# A minibinder against a Staphylococcus phage integrase SAM-like domain-containing protein

Target sequence: MPVKKQGNKWRYDFVVNGKRYRKSGFTKKVDATIAMNEAFEKANKGFAPDDKTPFIKYFNSWIEIHKEPYLTPKSVKTYYNAKNVFEEHLGNLPLKDLTKTKYQELINSYASTRTTESVRKLNYCLRSAIQDALHEGIIYKDPTYKVNIKGAVKEQPEEDKFMQLEYFYELKNMRKVKINYLTYLYI

Starting binder sequence: SEIEIIRDMMNYMNAKAYRARDNKKALEEVIQSDEFKSLLKELKRRVKKAGLDDDLLEVIDLIEKAIKNKDDPQKVRIYIRSLVTLFFDSQ

In silico complex, binder last:
């Protein structure tokens, strides 16, 4: 973590956007931690993305500011995976060039090898950052508006999950019910 | 768990601020709400019961003071980020 003890005092030392931010001489860890988080917010307010900014650069900074401090590493990885998918399909596309058509094409391409649920997860991650860009006035049209989502790979049918629960209760109450093989695979 | 409450508080602030025309007013409404104050009270209770780092209690006290004094809600946002930092440093 960027807050460390130095002698009898505390300091912070971190790098954001190629600039180093450091201060020492805090008598309390709490004071160094608060000051570090204040400096981090100020450093990131100096990042002023416009519509020429590549989406992946904006999205990376957005993840670092809004998600990384508040989520588990596994949960944050979901957002970085979404960044990688975007980069694979659209590269360094500027925010101004991210149209409804281009967004739908990205979604369709990803959906060709994925379930509907996987595509919804990708859309959730990307749309969250795009909505913030819209609310901050970086862009003026929502490219994710009414996006169509349908995965090409079938999900496990809900009835198999429902039958798993039903079989479990029936086994409790009946002597001859056979265990469903597909239900066993999901346990 | 304590980190889940801290995350809920931050997410509550973020959700209201992102959708509001006046982000400062929206943040003020959140931190003054019964819901937010209840989360803070429960967090304080759990931190004490679990015997967690006293630094967490110090920051919780700063949040309580900022709410009482009607300080800039961005201070509360910084304090909550600091709870996350201190929590993970203690692990």
């Amino acid at each position: 973590m960027p807050v460390k003890k130095q002698g009898n005092k505390w300091r912070y030392d971190f790098v954001v956007n190629g600039k180093r931010y450091r201060k020492s001489g805090f008598t309390k860890k709490v004071d160094a931690t608060i000051a570090m988080n204040e400096a981090f917010e100020k450093a990131n307010k100096g990042f002023a993305p416009d519509d020429k900014t590549p989406f992946i650069k904006y999205f990376n900074s957005w993840i670092e500011i809004h998600k990384e401090p508040y989520l588990t590493p596994k949960s944050v990885k979901t957002y970085y995976n979404a960044k990688n998918v975007f980069e694979e399909h659209l590269g360094n596309l500027p925010l101004k060039d991210l149209t409804k058509t281009k967004y739908q094409e990205l979604i369709n391409s990803y959906a060709s090898t994925r379930t509907t649920e996987s595509v919804r997860k990708l859309n959730y991650c990307l749309r969250s950052a795009i909505q913030d860009a819209l609310h901050e006035g970086i862009i003026y049209k929502d490219p994710t508006y009414k996006v169509n989502i349908k995965g090409a790979v079938k999900e496990q049918p809900e009835e198999d999950k429902f039958m798993q629960l039903e079989y479990f209760y029936e086994l409790k109450n009946m002597r001859k019910v056979k265990i469903n093989y597909l239900t066993y695979l999901y346990i | 768990s304590e980190i889940e409450i801290i995350r809920d508080m931050m997410n509550y602030m973020n959700a209201k601020a992102y959708r509001a025309r006046d982000n400062k007013k929206a943040l003020e409404e959140v931190i003054q709400s019964d819901e937010f104050k209840s989360l803070l009270k429960e967090l304080k209770r759990r931190v004490k019961k679990a015997g967690l780092d006293d630094d967490l209690l110090e920051v919780i006290d700063l949040i309580e003071k900022a709410i009482k004094n009607k300080d800039d809600p961005q201070k509360v946002r910084i304090y909550i980020r600091s709870l996350v930092t201190l929590f993970f440093d203690s692990q």

All structures and binding outcomes described here were predicted by computation, and none was measured in an experiment.

## Binder helix 5 around Ser82

The first variant changed binder Ile78 to Arg, Tyr79 to Ile and Ser82 to Tyr, all in helix 5. Ile78 had rested against target Asn37, Glu38 and Glu41, and Tyr79 against target Ile34, while Ser82 touched Ile34 and hydrogen-bonded to Asn37. Relative to the starting design, the initial reference, the set was computed to be strongly unfavorable. No reliable binding arrangement emerged, so contacts could not explain the loss.

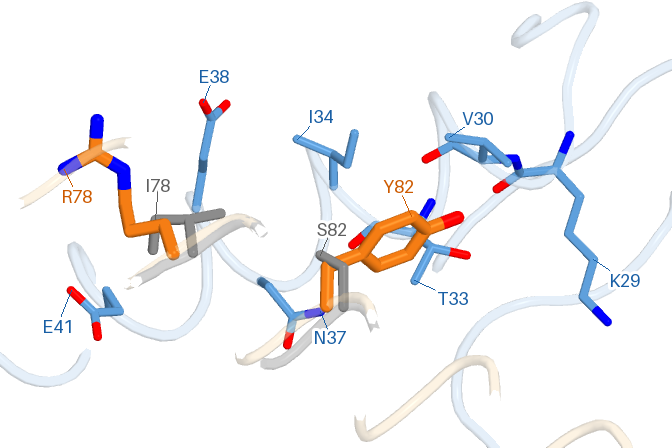
Ser82 to Tyr and Ile78 to Arg are overlaid on the earlier pose near target Ile34, Asn37, Glu38 and Glu41, with old side chains gray, new ones orange and target residues blue. Dashes in these pictures mark polar contacts in a single prediction; the description keeps to bonds found in a majority of the models.

Ser82 to Leu came next, with Met10 to Ile and Tyr18 to Ser at helix 1 positions that lacked persistent target contacts. This too was computed to be highly unfavorable, and the binder could not be placed with confidence.

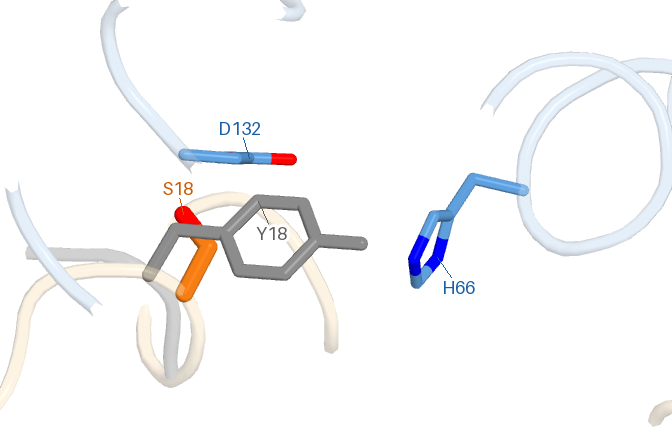
Tyr18 to Ser is overlaid on the earlier pose, with target His66 and Asp132.

Another variant combined Ser82 to Trp with Leu62 to Asn and Arg81 to Phe. Leu62, in helix 4, had grazed target Ile34, and Arg81 had lain against target Asn37. The prediction was again strongly unfavorable, with an uncertain pose. Each variant so far had enlarged Ser82 and removed its small hydrogen-bonding side chain, suggesting a tight site, although the accompanying mutations could also have been responsible.

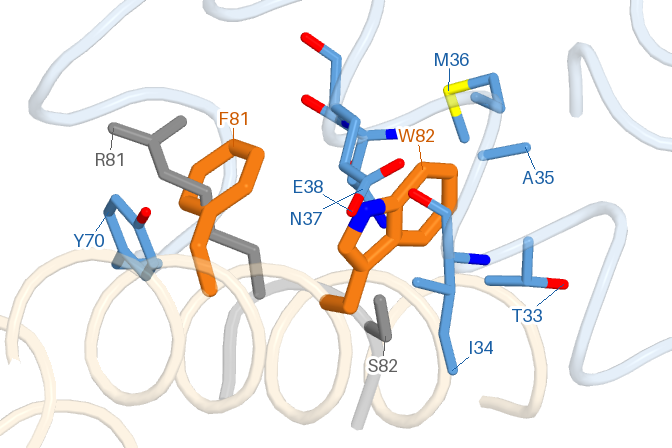
Arg81 to Phe and Ser82 to Trp are overlaid on the earlier pose near target Thr33, Ile34 and Asn37.

## Binder helix 4 near target Val30

Asn23 to Asp, in a loop, was joined by Asp55 to Ser and Leu56 to Gln in helix 4. Of the old residues, only Asp55 had a steady target contact, with Val30. The combination was computed to be favorable and became the reference, carrying all three mutations forward.

Ser55 only brushed Val30, and the other two stayed out of the interface. Elsewhere, binder Arg21 gained a hydrogen bond to the backbone of target Ala48, and binder Asp89 moved its packing from target Met1 to Pro2. Removing a carboxylate from beside a hydrophobic valine may have helped, but no mutation was tested separately.

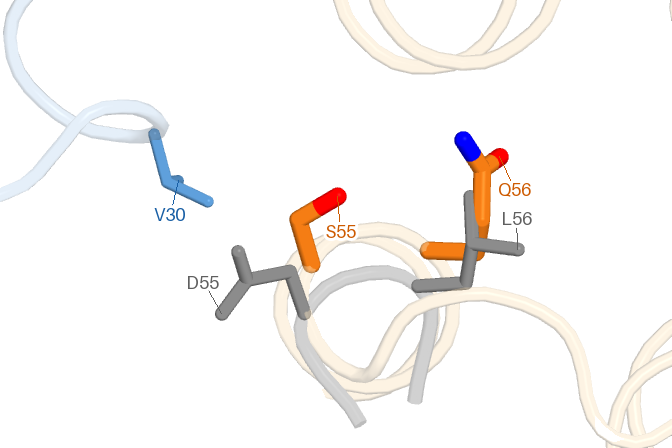
Asp55 to Ser and Leu56 to Gln are shown with target Val30, the old binder overlaid on the new pose.

## Binder helix 1 and the interface salt bridges

Asn11 to Ser and Ala15 to Leu altered helix 1 residues that touched target Tyr140, while Arg77 to Glu reversed a helix 5 charge paired with target Glu41. Together they were computed to be very unfavorable. The binder shifted, leaving Ser11 grazing target Thr183 and both Leu15 and Glu77 without stable partners. Binder Glu4 lost its hydrogen bond to target Tyr145 and salt bridge to Lys146, and binder Arg7 left Tyr145. Charge repulsion at position 77 and crowding at position 15 were both plausible causes.

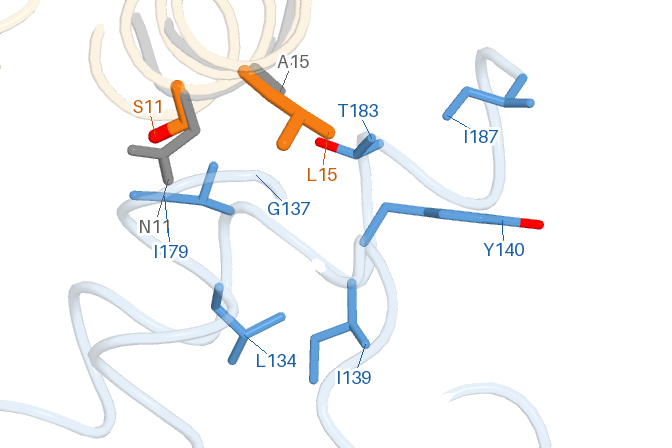
Ala15 to Leu and Asn11 to Ser are shown with target Gly137, Tyr140 and Thr183, the old binder overlaid on the new pose.

The next mutations were Asn14 to Ser, Glu58 to Asp and Ile78 to Met. Asn14 had hydrogen-bonded to the backbone of target His135, Glu58 had paired with target Lys28 and touched Val30, and Ile78 had covered target Asn37, Glu38 and Glu41. The computed effect was strongly unfavorable. Met78 kept the isoleucine's contacts, but Ser14 and Asp58 lost their polar links, perhaps through shorter reach. Binder Glu4 and Arg7 again released target Tyr145 and Lys146.

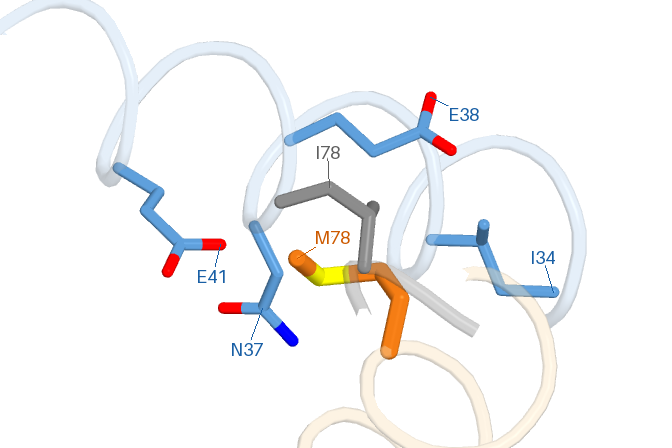
Ile78 to Met is shown with target Ile34, Asn37, Glu38 and Glu41.

Glu4 to Asp shortened the residue bound to target Tyr145 and Lys146. With it came Val84 to Leu, at a contact with target His135, and Asp89 to Ser, at a residue that touched target Pro2 and formed a salt bridge with Lys29. This variant was computed to be highly unfavorable. In an altered pose, Ser89 hydrogen-bonded to Lys29, but Asp4 and Leu84 held no lasting contacts, and binder Asn14 lost its hydrogen bond. The disruption could not be assigned to one mutation.

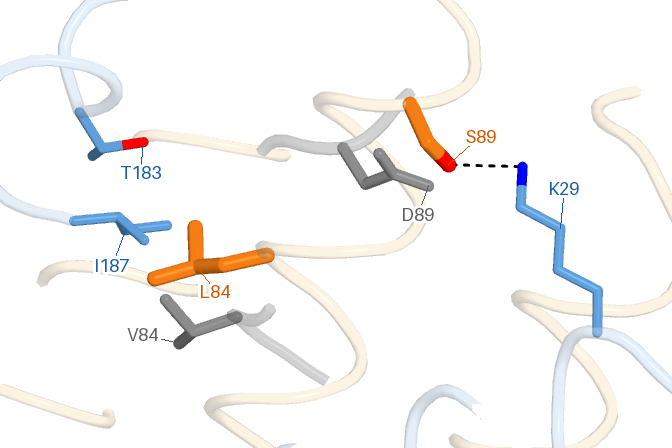
Asp89 to Ser and Val84 to Leu are shown with target Lys29, Thr183 and Ile187, the old binder overlaid on the new pose.

Asn14 to Tyr, made alone, replaced the amide bonded to the target His135 backbone. It was computed to be strongly unfavorable. The ring lay against target Glu136 and Gly137 without that bond, while binder Glu4 lost its polar links and binder Val59 left target Val30. Since serine had also lost the bond, the site probably suited asparagine's particular length and geometry.

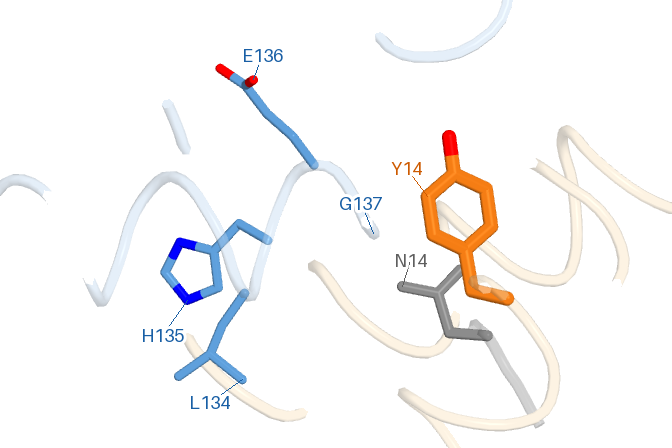
Asn14 to Tyr is shown with target Leu134, His135, Glu136 and Gly137.

## The binding face of helix 5

Thr85 to Asn changed a residue that touched target Thr33 and hydrogen-bonded to Asn37. The mutation was computed to be about neutral and was not retained. Asn85 kept the hydrogen bond but not the packing, and binder Leu86 gained contact with target Val30, which may have compensated.

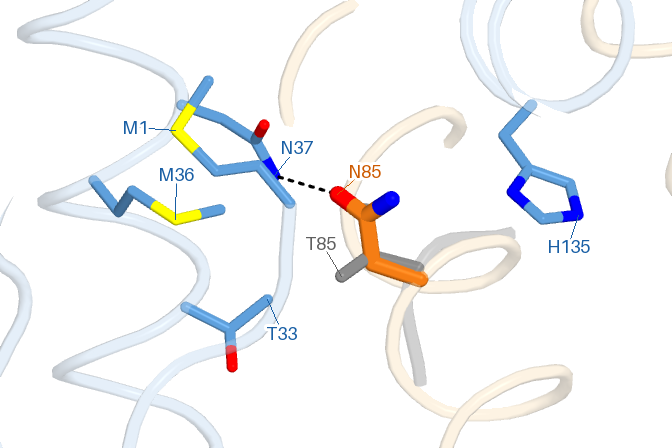
Thr85 to Asn is shown with target Thr33, Met36, Asn37 and His135.

Thr85 to Ser was then combined with Arg81 to Tyr and Phe88 to Leu. In the reference, Arg81 lay across target Asn37, Phe40 and Glu136, and Phe88 met target His135. The prediction was very unfavorable. Ser85 still bonded to Asn37, but Tyr81 touched only Asn37 and Leu88 disengaged. The binder moved, and its Glu4 and Arg7 left target Tyr145, possibly because helix 5 had lost support around target His135 and Glu136.

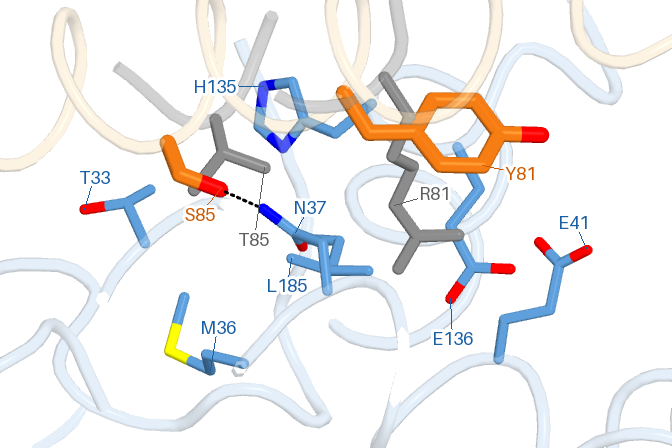
Thr85 to Ser and Arg81 to Tyr are shown with target Thr33, Asn37, His135 and Glu136.

Tyr79 to Met exchanged the ring resting on target Ile34 for a flexible chain. Predicted binding was essentially unchanged, and the reference stood. Met79 only skimmed Ile34, suggesting that close packing here contributed little.

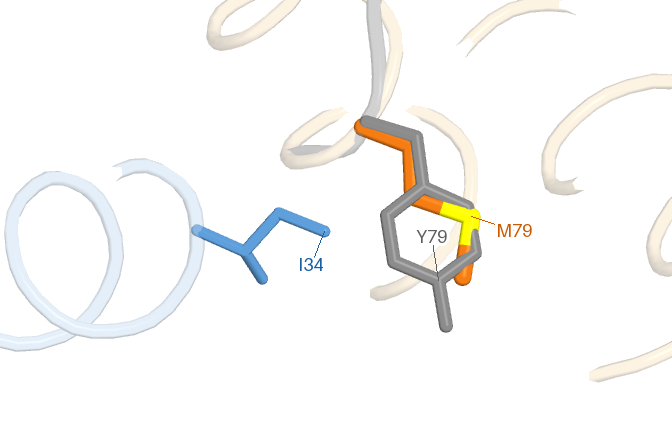
Tyr79 to Met is shown with target Ile34, the old binder overlaid on the new pose.

Asn11 to Ser, Thr85 to Lys and Phe88 to Lys altered contacts with target Tyr140, with Thr33 and Asn37, and with His135, respectively. The set was computed to be strongly unfavorable. Lys88 formed a salt bridge with target Asp132, and Lys85 lay along target Thr33 and Met36. However, position 85 no longer bonded to Asn37, Ser11 lost contact, and binder Glu4 lost its salt bridge. The new charge pair apparently could not offset such losses.

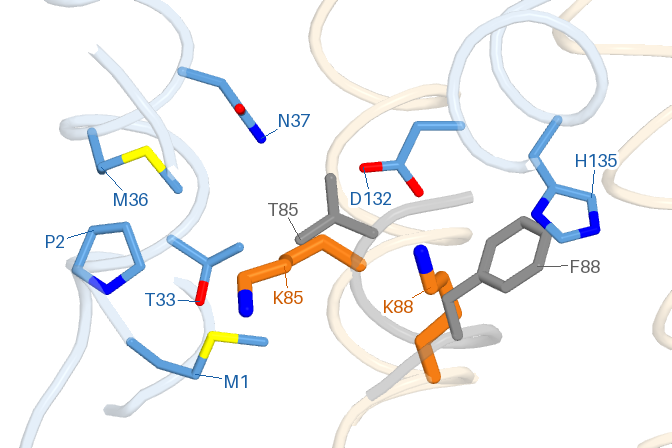
Thr85 to Lys and Phe88 to Lys are shown with target Thr33, Met36, Asn37, Asp132 and His135.

## Contacts with target Tyr140, Val30 and Ile34

Asn11 to Leu, at the contact with target Tyr140, came with Ala50 to Lys in helix 3 and Lys70 to Gly in a loop, neither position having steadily touched the target. The computed result was highly unfavorable. The pose changed so that Leu11 met target Tyr70, and binder Glu4 and Arg7 left target Tyr145. The mutations outside the interface might have disturbed the binder's fold, but this variant alone could not distinguish the causes.

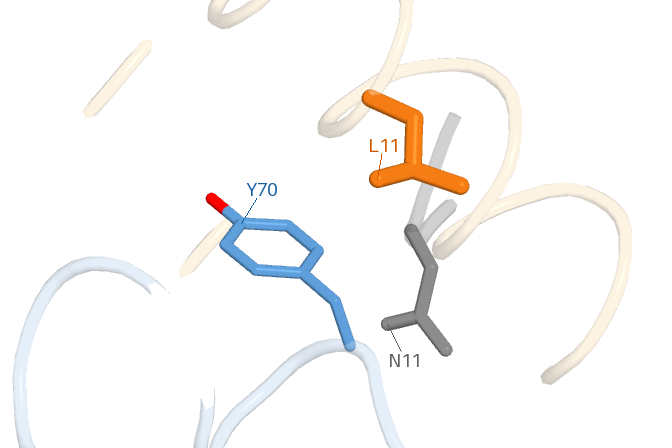
Asn11 to Leu is shown with target Tyr70, the old binder overlaid on the new pose.

Glu58 to Leu replaced the helix 4 residue that paired with target Lys28 and rested on Val30. It was computed to be roughly neutral and was not kept. Leu58 lacked the salt bridge and only grazed Val30. The bridge therefore seemed dispensable, and its loss alone was unlikely to explain the earlier variant containing Asp58.

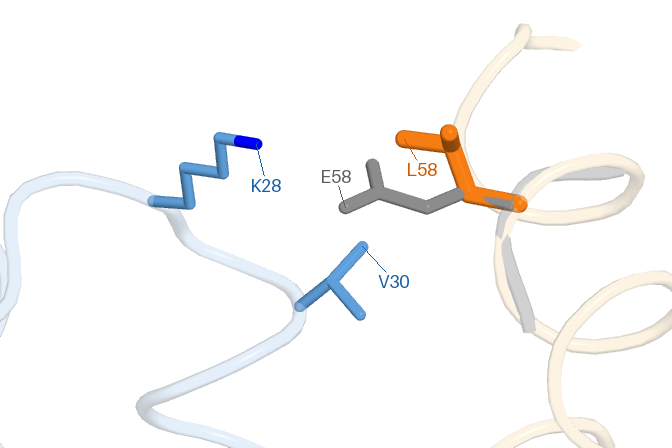
Glu58 to Leu is shown with target Lys28 and Val30.

Tyr79 to Phe removed the hydroxyl from the ring against target Ile34. The prediction hardly moved, leaving the reference in place. Phe79 preserved the contact, and, as with methionine, the hydroxyl appeared unnecessary.

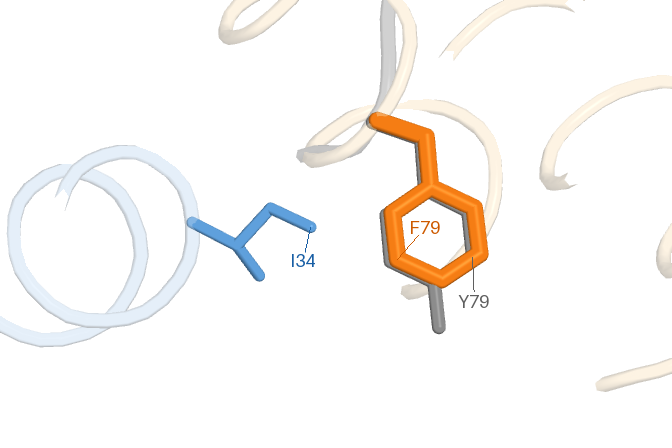
Tyr79 to Phe is shown with target Ile34.

Asn11 to Leu was then made alone, replacing the amide beside target Tyr140. It was computed to be favorable and was carried into a new reference. Leu11 touched both target Tyr140 and Leu134, probably suiting this hydrophobic patch better than polar asparagine or the small serine of earlier variants. The previous loss with Leu11 thus appeared to depend on Ala50 to Lys, Lys70 to Gly or both.

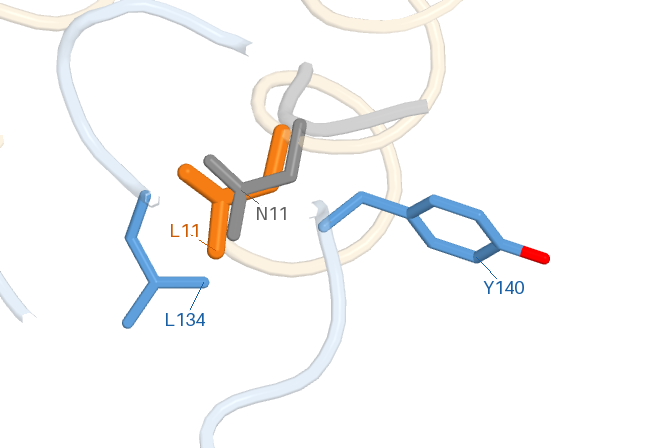
Asn11 to Leu is shown with target Leu134 and Tyr140.

## The binder's C-terminal region

Arg21 to Ile, Asp89 to Phe and Gln91 to Val were introduced together. Arg21 had bonded to the target Ala48 backbone, Asp89 had engaged target Pro2 and Lys29, and Gln91 had no regular partner. The variant was computed to be unfavorable. Ile21 only brushed target Glu41, Phe89 rested on target Met1, and binder Arg81 traded a salt bridge with target Glu136 for a hydrogen bond to Asn37. The new contacts seemingly did not repay the polar links removed.

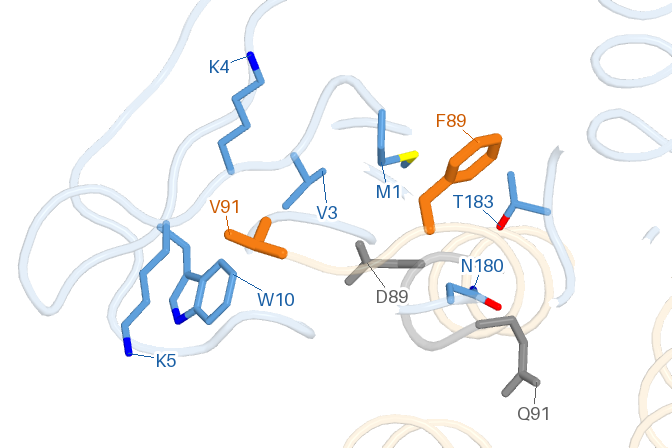
Asp89 to Phe and Gln91 to Val are shown with target Met1, Val3, Lys4 and Lys5.

Tyr12 to Phe, at a contact with target Tyr140, accompanied Arg81 to Trp and Asp89 to Ile. Arg81 had touched target Asn37 and His135 and paired with Glu136, while Asp89 had paired with target Lys29. These changes were also computed to be unfavorable. Phe12 stayed on Tyr140 and Ile89 on target Pro2, and Trp81 spread onto target Phe40 and Glu41 and bonded to the His135 backbone. Both original salt bridges disappeared, however, as did the Arg21 hydrogen bond. These losses may have outweighed the broader packing and the new charge pairs formed elsewhere.

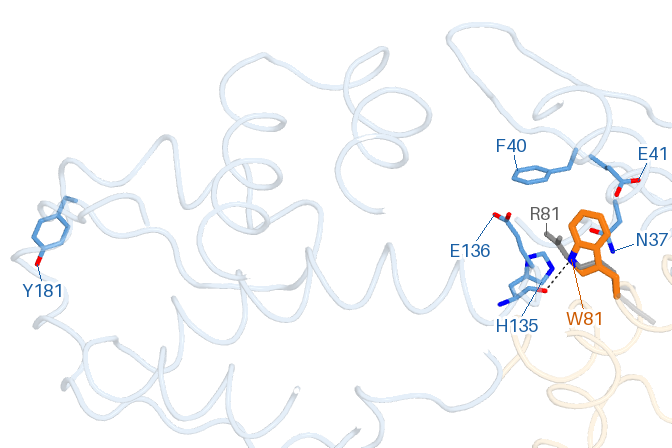
Arg81 to Trp is shown with target Asn37, Phe40, Glu41, His135 and Glu136.

## The whole interface

The best design carried Asn11 to Leu, Asn23 to Asp, Asp55 to Ser and Leu56 to Gln, and was computed to be far more favorable than the start.

Final binder sequence: SEIEIIRDMMLYMNAKAYRARDDKKALEEVIQSDEFKSLLKELKRRVKKAGLDDSQLEVIDLIEKAIKNKDDPQKVRIYIRSLVTLFFDSQ

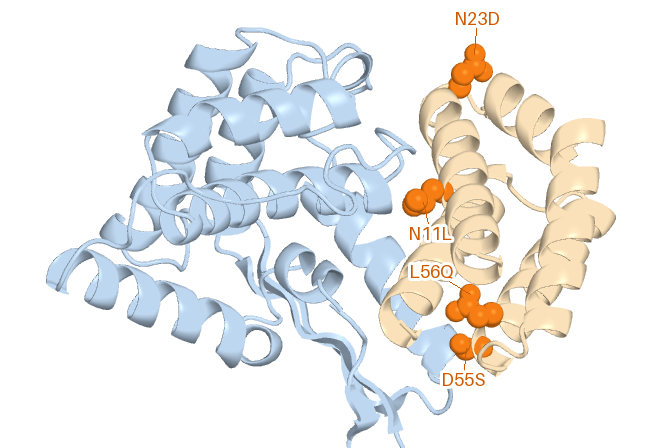
The final complex is shown with the target pale blue, the binder pale orange and side chains that differ from the start as orange spheres.

The predictions favored an interface carried mainly by binder helices 1 and 5. In helix 1, single mutations supported a hydrophobic leucine at position 11, against target Leu134 and Tyr140, and asparagine at position 14, bonded to the target His135 backbone. Contacts from binder Glu4 and Arg7 to target Tyr145 often vanished in unfavorable variants and seemed worth preserving.

In helix 5, where the evidence came mostly from combined mutations, the predictions favored small polar residues at positions 82 and 85 that could hydrogen-bond to target Asn37. They also favored keeping binder Arg77, Arg81 and Asp89 opposite target Glu41, Glu136 and Lys29. Binder positions 58 and 79 tolerated the single substitutions tried. The changes to avoid, on these predictions, were bulk at positions 14 and 82, charge reversal at 77, and hydrophobic replacements for the charges at 81 and 89.